# Mutations in a minibinder designed against a response regulator

The target was a Thermodesulfobacteriota protein, or one domain of it, related to Che-family two-component response regulators. Its site comprised a helical surface and neighbouring loops.

Target sequence: MKILIIDDTRLSRMMLMKRMPEKIRNTATIIQGENGQEAVDLYREHSPDILFLDLTMPVMDGFEALTLIMAHDPQAIVYIVTADVQAKSKEKVVASGATEMEAKPISAERLTEILASLPESA

Starting binder, 88 residues: SEDEKSLLELDLDGLEVHEQYIVIAKGLMRWLKRALRKGDKKEAAGVFQLIKEFISEVRKISQLSEEEKIMVVRETYDLAKEAEKEAQ

Co-folded model of the target and the binder:
Amino acid sequence: MKILIIDDTRLSRMMLMKRMPEKIRNTATIIQGENGQEAVDLYREHSPDILFLDLTMPVMDGFEALTLIMAHDPQAIVYIVTADVQAKSKEKVVASGATEMEAKPISAERLTEILASLPESA
Amino acid sequence: SEDEKSLLELDLDGLEVHEQYIVIAKGLMRWLKRALRKGDKKEAAGVFQLIKEFISEVRKISQLSEEEKIMVVRETYDLAKEAEKEAQ
Repeated sequence: MKILIIDDTRLSRMMLMKRMPEKIRNTATIIQGENGQEAVDLYREHSPDILFLDLTMPVMDGFEALTLIMAHDPQAIVYIVTADVQAKSKEKVVASGATEMEAKPISAERLTEILASLPESA
Repeated sequence: SEDEKSLLELDLDGLEVHEQYIVIAKGLMRWLKRALRKGDKKEAAGVFQLIKEFISEVRKISQLSEEEKIMVVRETYDLAKEAEKEAQ
């Protein structure tokens, strides 16, 4: 399982990993990036099974990154994880192809549900 | 590192959101104190950066009331000041 985590703050990425089931955290290939451009580049390079994408980032924000990623891979599984959930933002990211928008902090229970919902590779 | 692993092993289960942030703040302060006690100025500066990121995020979290945000930020600041004093 390949998991891509994109957030401009290291602490946010660490706390997301903390909330993953221990077996997944310890066995998954976890790839990290700090901005929207890295999100696009790392997605293209690694073809991850799931992307956790922050919206507010320097260089390129999460909205633009989401658009580029969905254009590249219309089947991308993208969960937006953001500190400030706004109804307009939720409508925009879902319309752009995001699987769902989650408010920070995402609960360990919710993250377990998300990761358990992924299609098996076989 | 052992300190990064310690943050990943924090027990956040069953806690309210603001309580989770307090536990995280305390974990950061243990890391800060250890870095300062070792005299590792680069590591200590890195932990201070994490604390700044933590405070910035807490202020934006919509799942916290304004009173809860103020409480977490104030507690974090007080803990950081105590950690610096204890490391001298």

The site offered hydrophobic side chains (Leu11, Met14, Met15, Met17) among basic ones (Arg10, Lys18, Arg19), with Ala83, Ala103, Lys104 and Pro105 in the loops. All structures and outcomes here reflect a prediction model's assessment of the interface, not laboratory measurements. Each mutant was made from, and compared with, the best design so far, termed the incumbent.

## E4D and L50F

Versus the incumbent, the E4D/L50F mutant was predicted to be the weaker binder. In binder helix 1, Asp4 preserved the salt bridge to target Arg10 and the packing against Met14. In helix 3, Leu50 had touched target Arg10 and Leu11, whereas Phe50 reached only Arg10. Binder Leu28 also lost Leu11, so poorer burial of that leucine may explain the result.

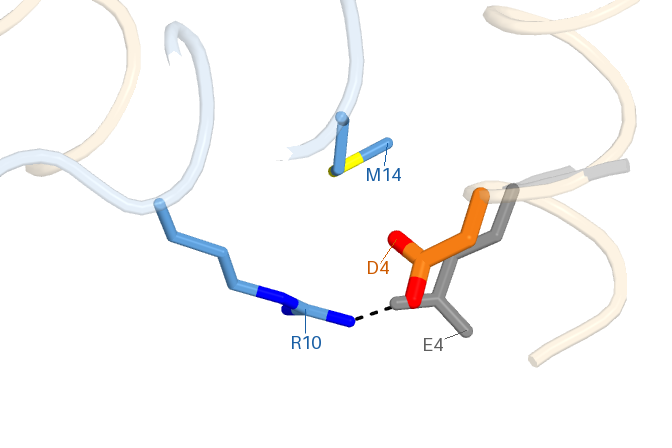
E4D beside target Arg10 and Met14, with the old side chain gray, the new one orange and target residues blue. Only one of the repeated predictions is pictured each time, with dashes for its possible hydrogen bonds; only those that persist from model to model count as bonds in the text.

## L12D and E57W

L12D with E57W yielded a binder expected to grip the target less firmly. Loop residue 12 exchanged packing against target Lys18 for a salt bridge. In helix 3, Trp57 lay against target Leu11, Met15 and Pro105, giving up the glutamate's hydrogen bond to Ser12 and salt bridge to Lys104. The binder shifted and its Gln20 lost target Arg19, suggesting that the new contacts compensated poorly.

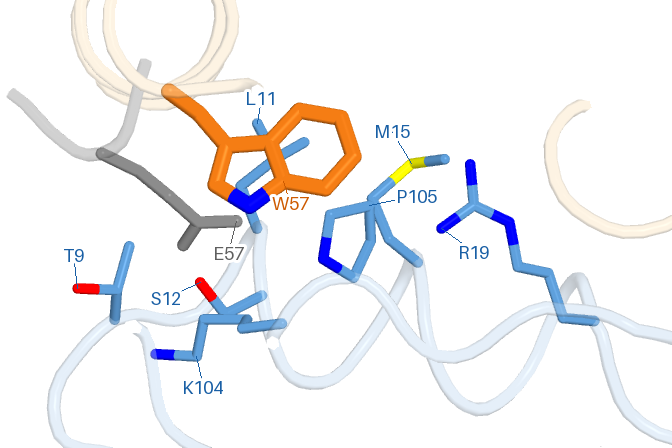
E57W among target Thr9, Leu11, Ser12, Met15, Arg19, Lys104 and Pro105.

## K60R and Q63G

For K60R with Q63G, the model indicated impaired binding. Position 60 in helix 3 only grazed the target with either side chain. Loop residue Gln63 had packed against target Ala103 and hydrogen-bonded to the backbone from Ala103 to Pro105, whereas glycine made no lasting contact. That loss was the likelier cause, although neither mutation was tested alone.

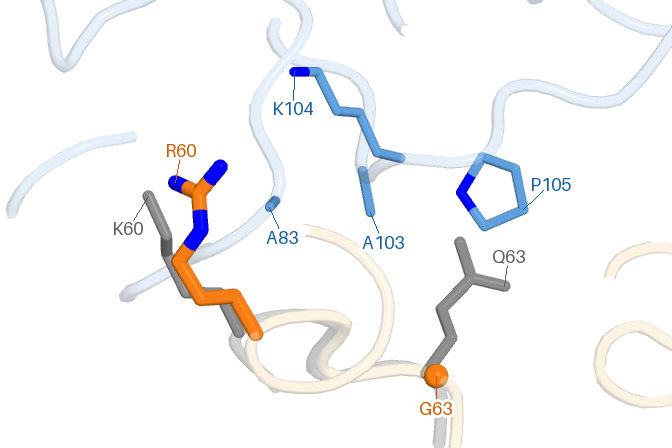
Q63G and K60R near target Ala83, Ala103, Lys104 and Pro105.

## E53R

The E53R mutant was predicted to be a far weaker binder than the incumbent. Glu53, in helix 3, had hydrogen-bonded to the backbone of target Arg10 and Leu11. Arginine still rested against Thr9 but bonded to the Asp8 backbone instead. A carboxylate suits the free amide groups at the start of a helix, and reversing the charge probably destroyed that match.

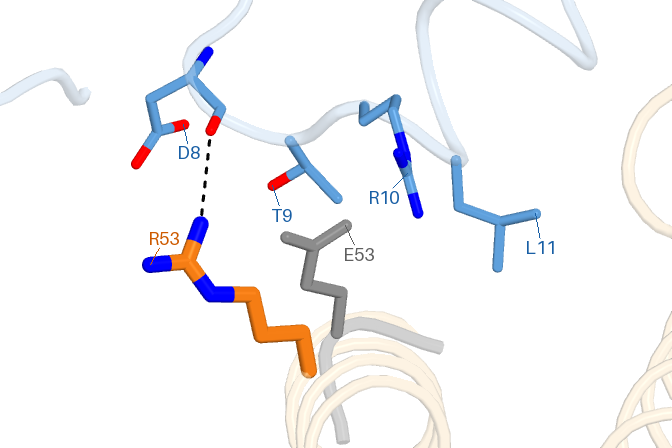
E53R beside target Asp8, Thr9, Arg10 and Leu11.

## L8E and E53Y

Combining L8E and E53Y gave a far looser modelled grip. Leu8, in helix 1, had packed against target Met17 and Lys18, while Glu53 had capped the target helix. The mutant could not be placed reliably, leaving its contacts unknown, though the result was consistent with a need for the Glu53 carboxylate.

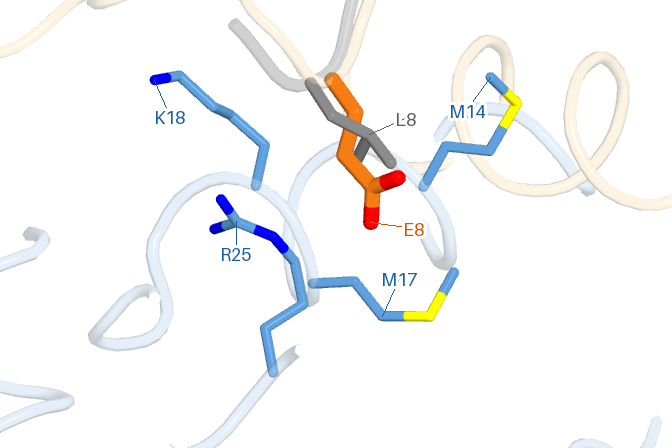
L8E laid onto the incumbent's pose, near target Met14, Met17, Lys18 and Arg25.

## L50V and I61D

The computed outcome for L50V with I61D was severely impaired binding. Leu50 had covered target Arg10 and Leu11, and loop residue Ile61 had contacted Ala83 and Lys104. No dependable binding geometry emerged. Shortening one hydrophobic side chain and making another charged could each have contributed.

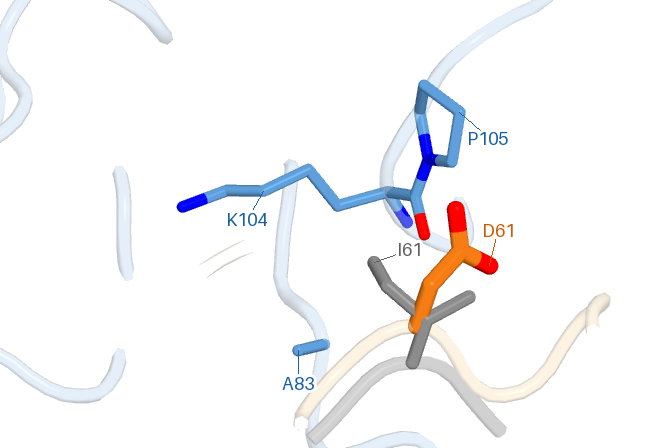
I61D near target Ala83, Lys104 and Pro105.

## L8Q

The L8Q mutant was predicted to bind about as well as the incumbent and was not retained. Glutamine gave up the packing against target Met17 and Lys18 but kept the backbone hydrogen bond to Lys18. The leucine's packing thus appeared to contribute little.

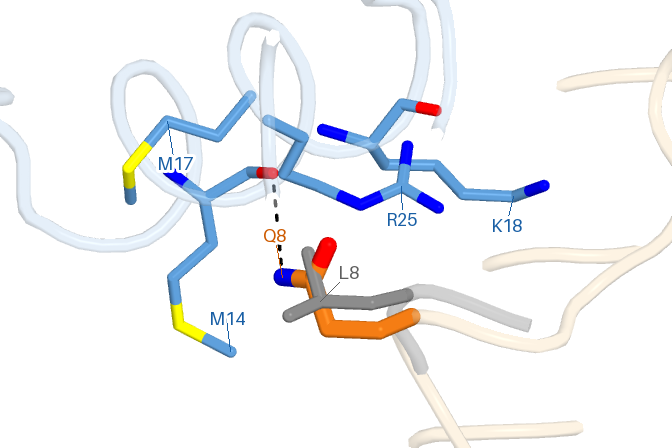
L8Q beside target Met14, Met17, Lys18 and Arg25.

## L8M and I61Y

L8M with I61Y produced a binder expected to hold the target much less firmly. Both positions kept their contacts, with Met8 adding target Met14 and Tyr61 adding Pro105. However, binder Glu57 approached the like-charged target Asp7, and binder Leu28 lost Leu11. Accommodating the bulky tyrosine may have disturbed the surrounding interface.

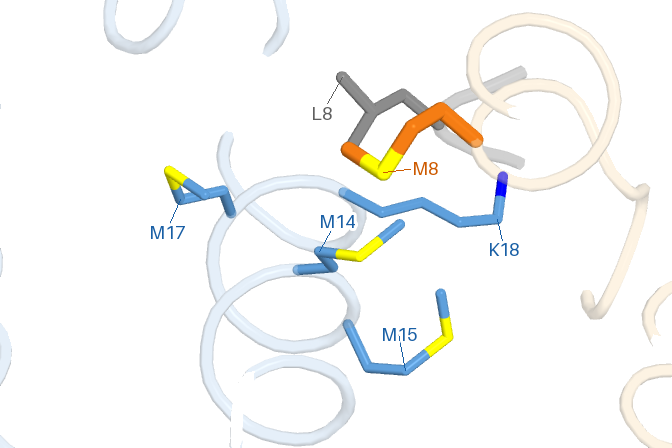
L8M beside target Met14, Met15, Met17 and Lys18.

## E9M

For E9M, the model returned essentially unaltered binding, and the starting design remained the incumbent. Either side chain at this helix 1 position merely brushed target Lys18, suggesting a peripheral role. Binder Leu8 lost target Met17 at no evident cost.

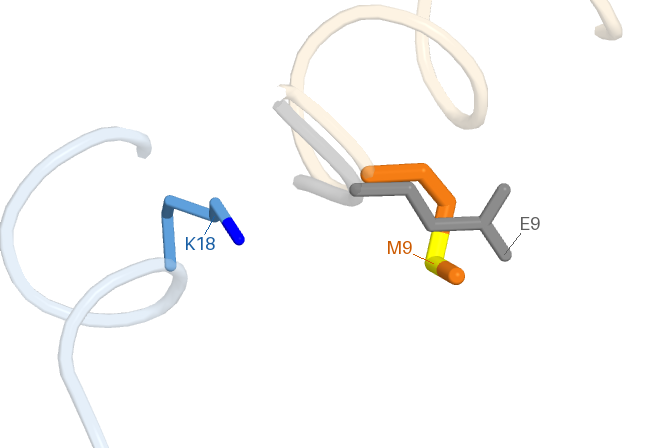
E9M near target Lys18.

## F54S

Versus the incumbent, the F54S mutant was predicted to be the stronger binder, and it was carried forward. Phe54, in helix 3, had packed against target Leu11, which serine scarcely reached. Binder Ile24 now met Leu11, although Leu28 lost it, Leu8 lost target Met17 and Ile61 lost Ala83. Removing the ring may have let helix 2 settle better against Leu11.

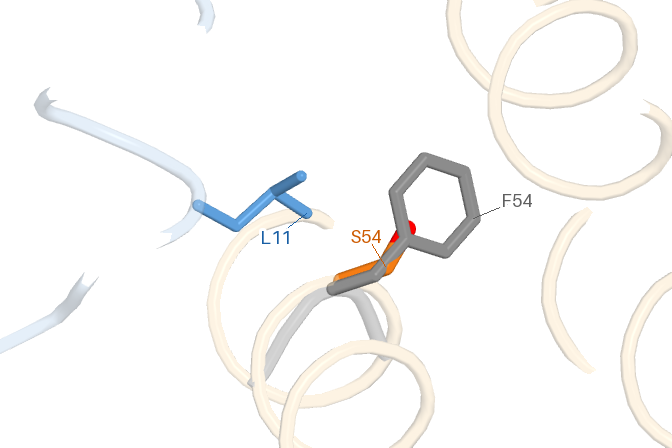
F54S beside target Leu11.

## G46L

G46L yielded a binder with a weaker predicted grip than the F54S incumbent. Gly46, in helix 3, had made no consistent contact. Leucine reached target Arg10, and binder Leu7 gained Met15. These added contacts did not explain the decline.

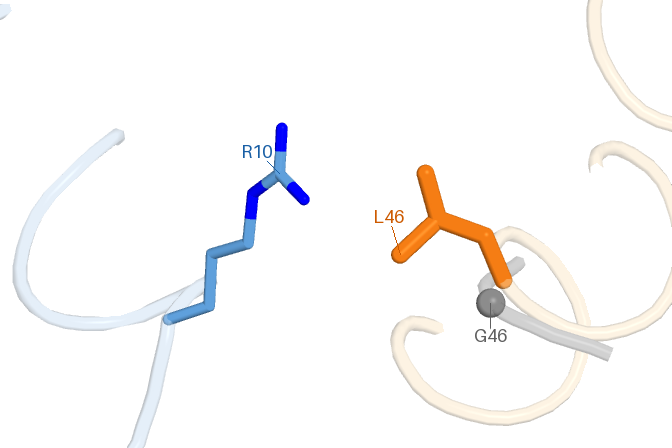
G46L beside target Arg10.

## L8M

For L8M alone, the model indicated improved binding, and the mutation joined F54S in the incumbent. Met8 kept the contacts with target Lys18 and recovered Met17, perhaps through its longer, flexible side chain. Binder Ile61 also gained Ala83 and Lys104, and Gln63 bonded to the Pro105 backbone. This implicated I61Y in the earlier L8M/I61Y result, although the backgrounds differed.

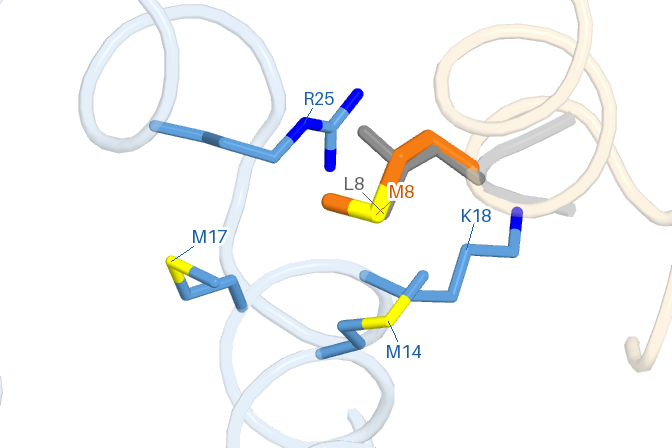
L8M beside target Met14, Met17, Lys18 and Arg25.

## K60Y and I61D

The K60Y/I61D mutant was predicted to be by far the weaker binder. Position 60 remained marginal, while Asp61 only skimmed target Ala83, Lys104 and Pro105, where isoleucine had packed. Binder Ser62 lost its backbone hydrogen bond to Ala83, Tyr21 lost Pro105 and Leu7 lost Met14. A charge on this largely nonpolar patch probably unseated the loop.

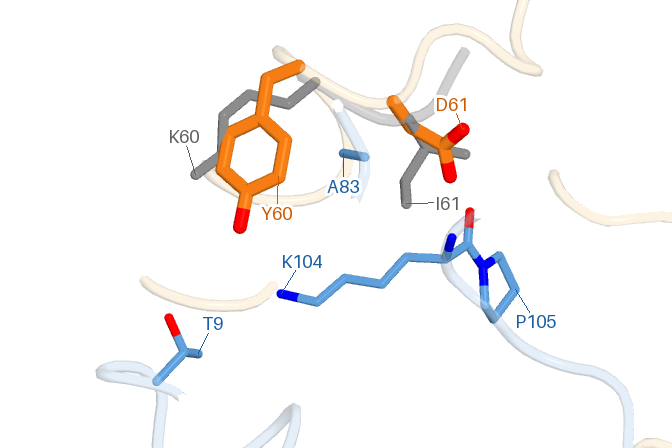
I61D and K60Y near target Thr9, Ala83, Lys104 and Pro105.

## S54V

S54V gave a binder expected to grip less firmly than the incumbent. Valine restored direct packing against target Leu11, but binder Ile24 lost that residue and Ile61 lost Ala83 and Lys104. Like phenylalanine, valine seemed to compete with Ile24 for Leu11.

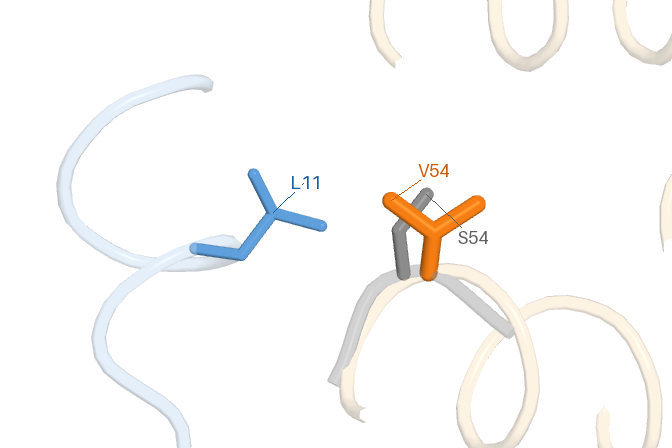
S54V beside target Leu11.

## L7M and Q63K

The computed outcome for L7M with Q63K was improved binding, and both were retained. In helix 1, Met7 extended the leucine's contact with target Met14 to Met15. Lys63 kept the Ala103 packing and the bond to the Pro105 backbone, but not that to Lys104. Binder Leu28 regained target Leu11, while Glu4 lost Met14. Broader hydrophobic coverage may have helped, but the two contributions were not separated.

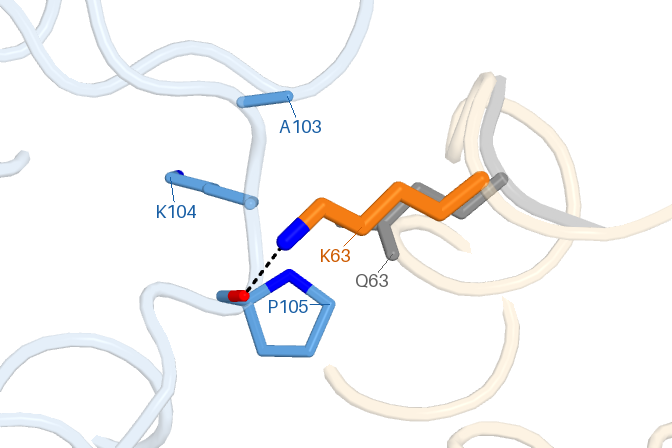
Q63K beside target Ala103, Lys104 and Pro105.

## I24M

Versus the incumbent, the I24M mutant was predicted to be a much weaker binder. In helix 2, methionine contacted target Leu11 and Met15, as isoleucine had. Binder Leu28 lost Leu11, and Met8 traded target Met14 for Arg25. These modest changes did not fully explain the decline, though the stiffer, branched isoleucine may have fitted better.

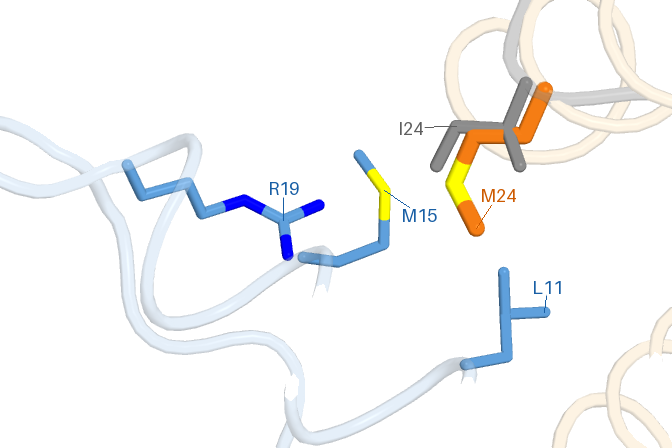
I24M beside target Leu11, Met15 and Arg19.

## The resulting design and the target's preferences

The best design carried L7M, L8M, F54S and Q63K, and was predicted to bind far better than the start, with a confidently modelled interface.

Final sequence: SEDEKSMMELDLDGLEVHEQYIVIAKGLMRWLKRALRKGDKKEAAGVFQLIKESISEVRKISKLSEEEKIMVVRETYDLAKEAEKEAQ

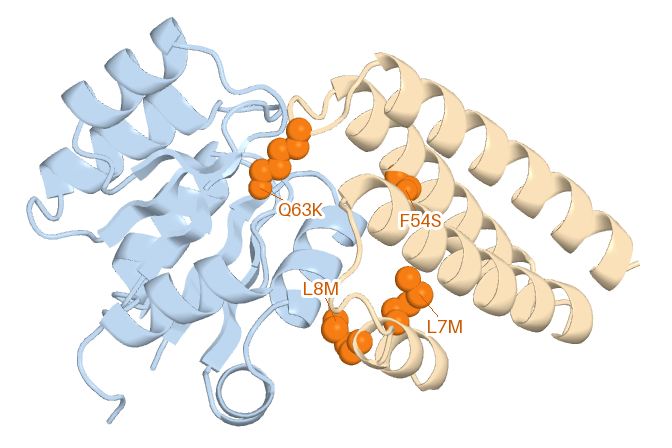
The final complex, with the target pale blue, the binder pale orange and side chains differing from the start as orange spheres.

The predictions favored aliphatic coverage of target Leu11 by binder Ile24, Leu28 and Leu50, with a small serine at position 54. Methionine at binder position 8, and possibly 7, suited the target's methionine patch. Acidic side chains complemented this core: Glu53 capped the target helix, while Glu4 and Glu57 paired with target Arg10 and Lys104. In the binder loop, the favored arrangement combined hydrophobic Ile61, the Ser62 backbone bond to target Ala83, and a long hydrogen-bond donor at position 63.

The predictions disfavored arginine at binder position 53, methionine at 24, leucine at 46, and valine or phenylalanine at 54. Evidence against Asp61, Tyr61, Gly63, Phe50 and Trp57 came only from double mutants. Added contacts were an unreliable guide, particularly when they displaced existing ones.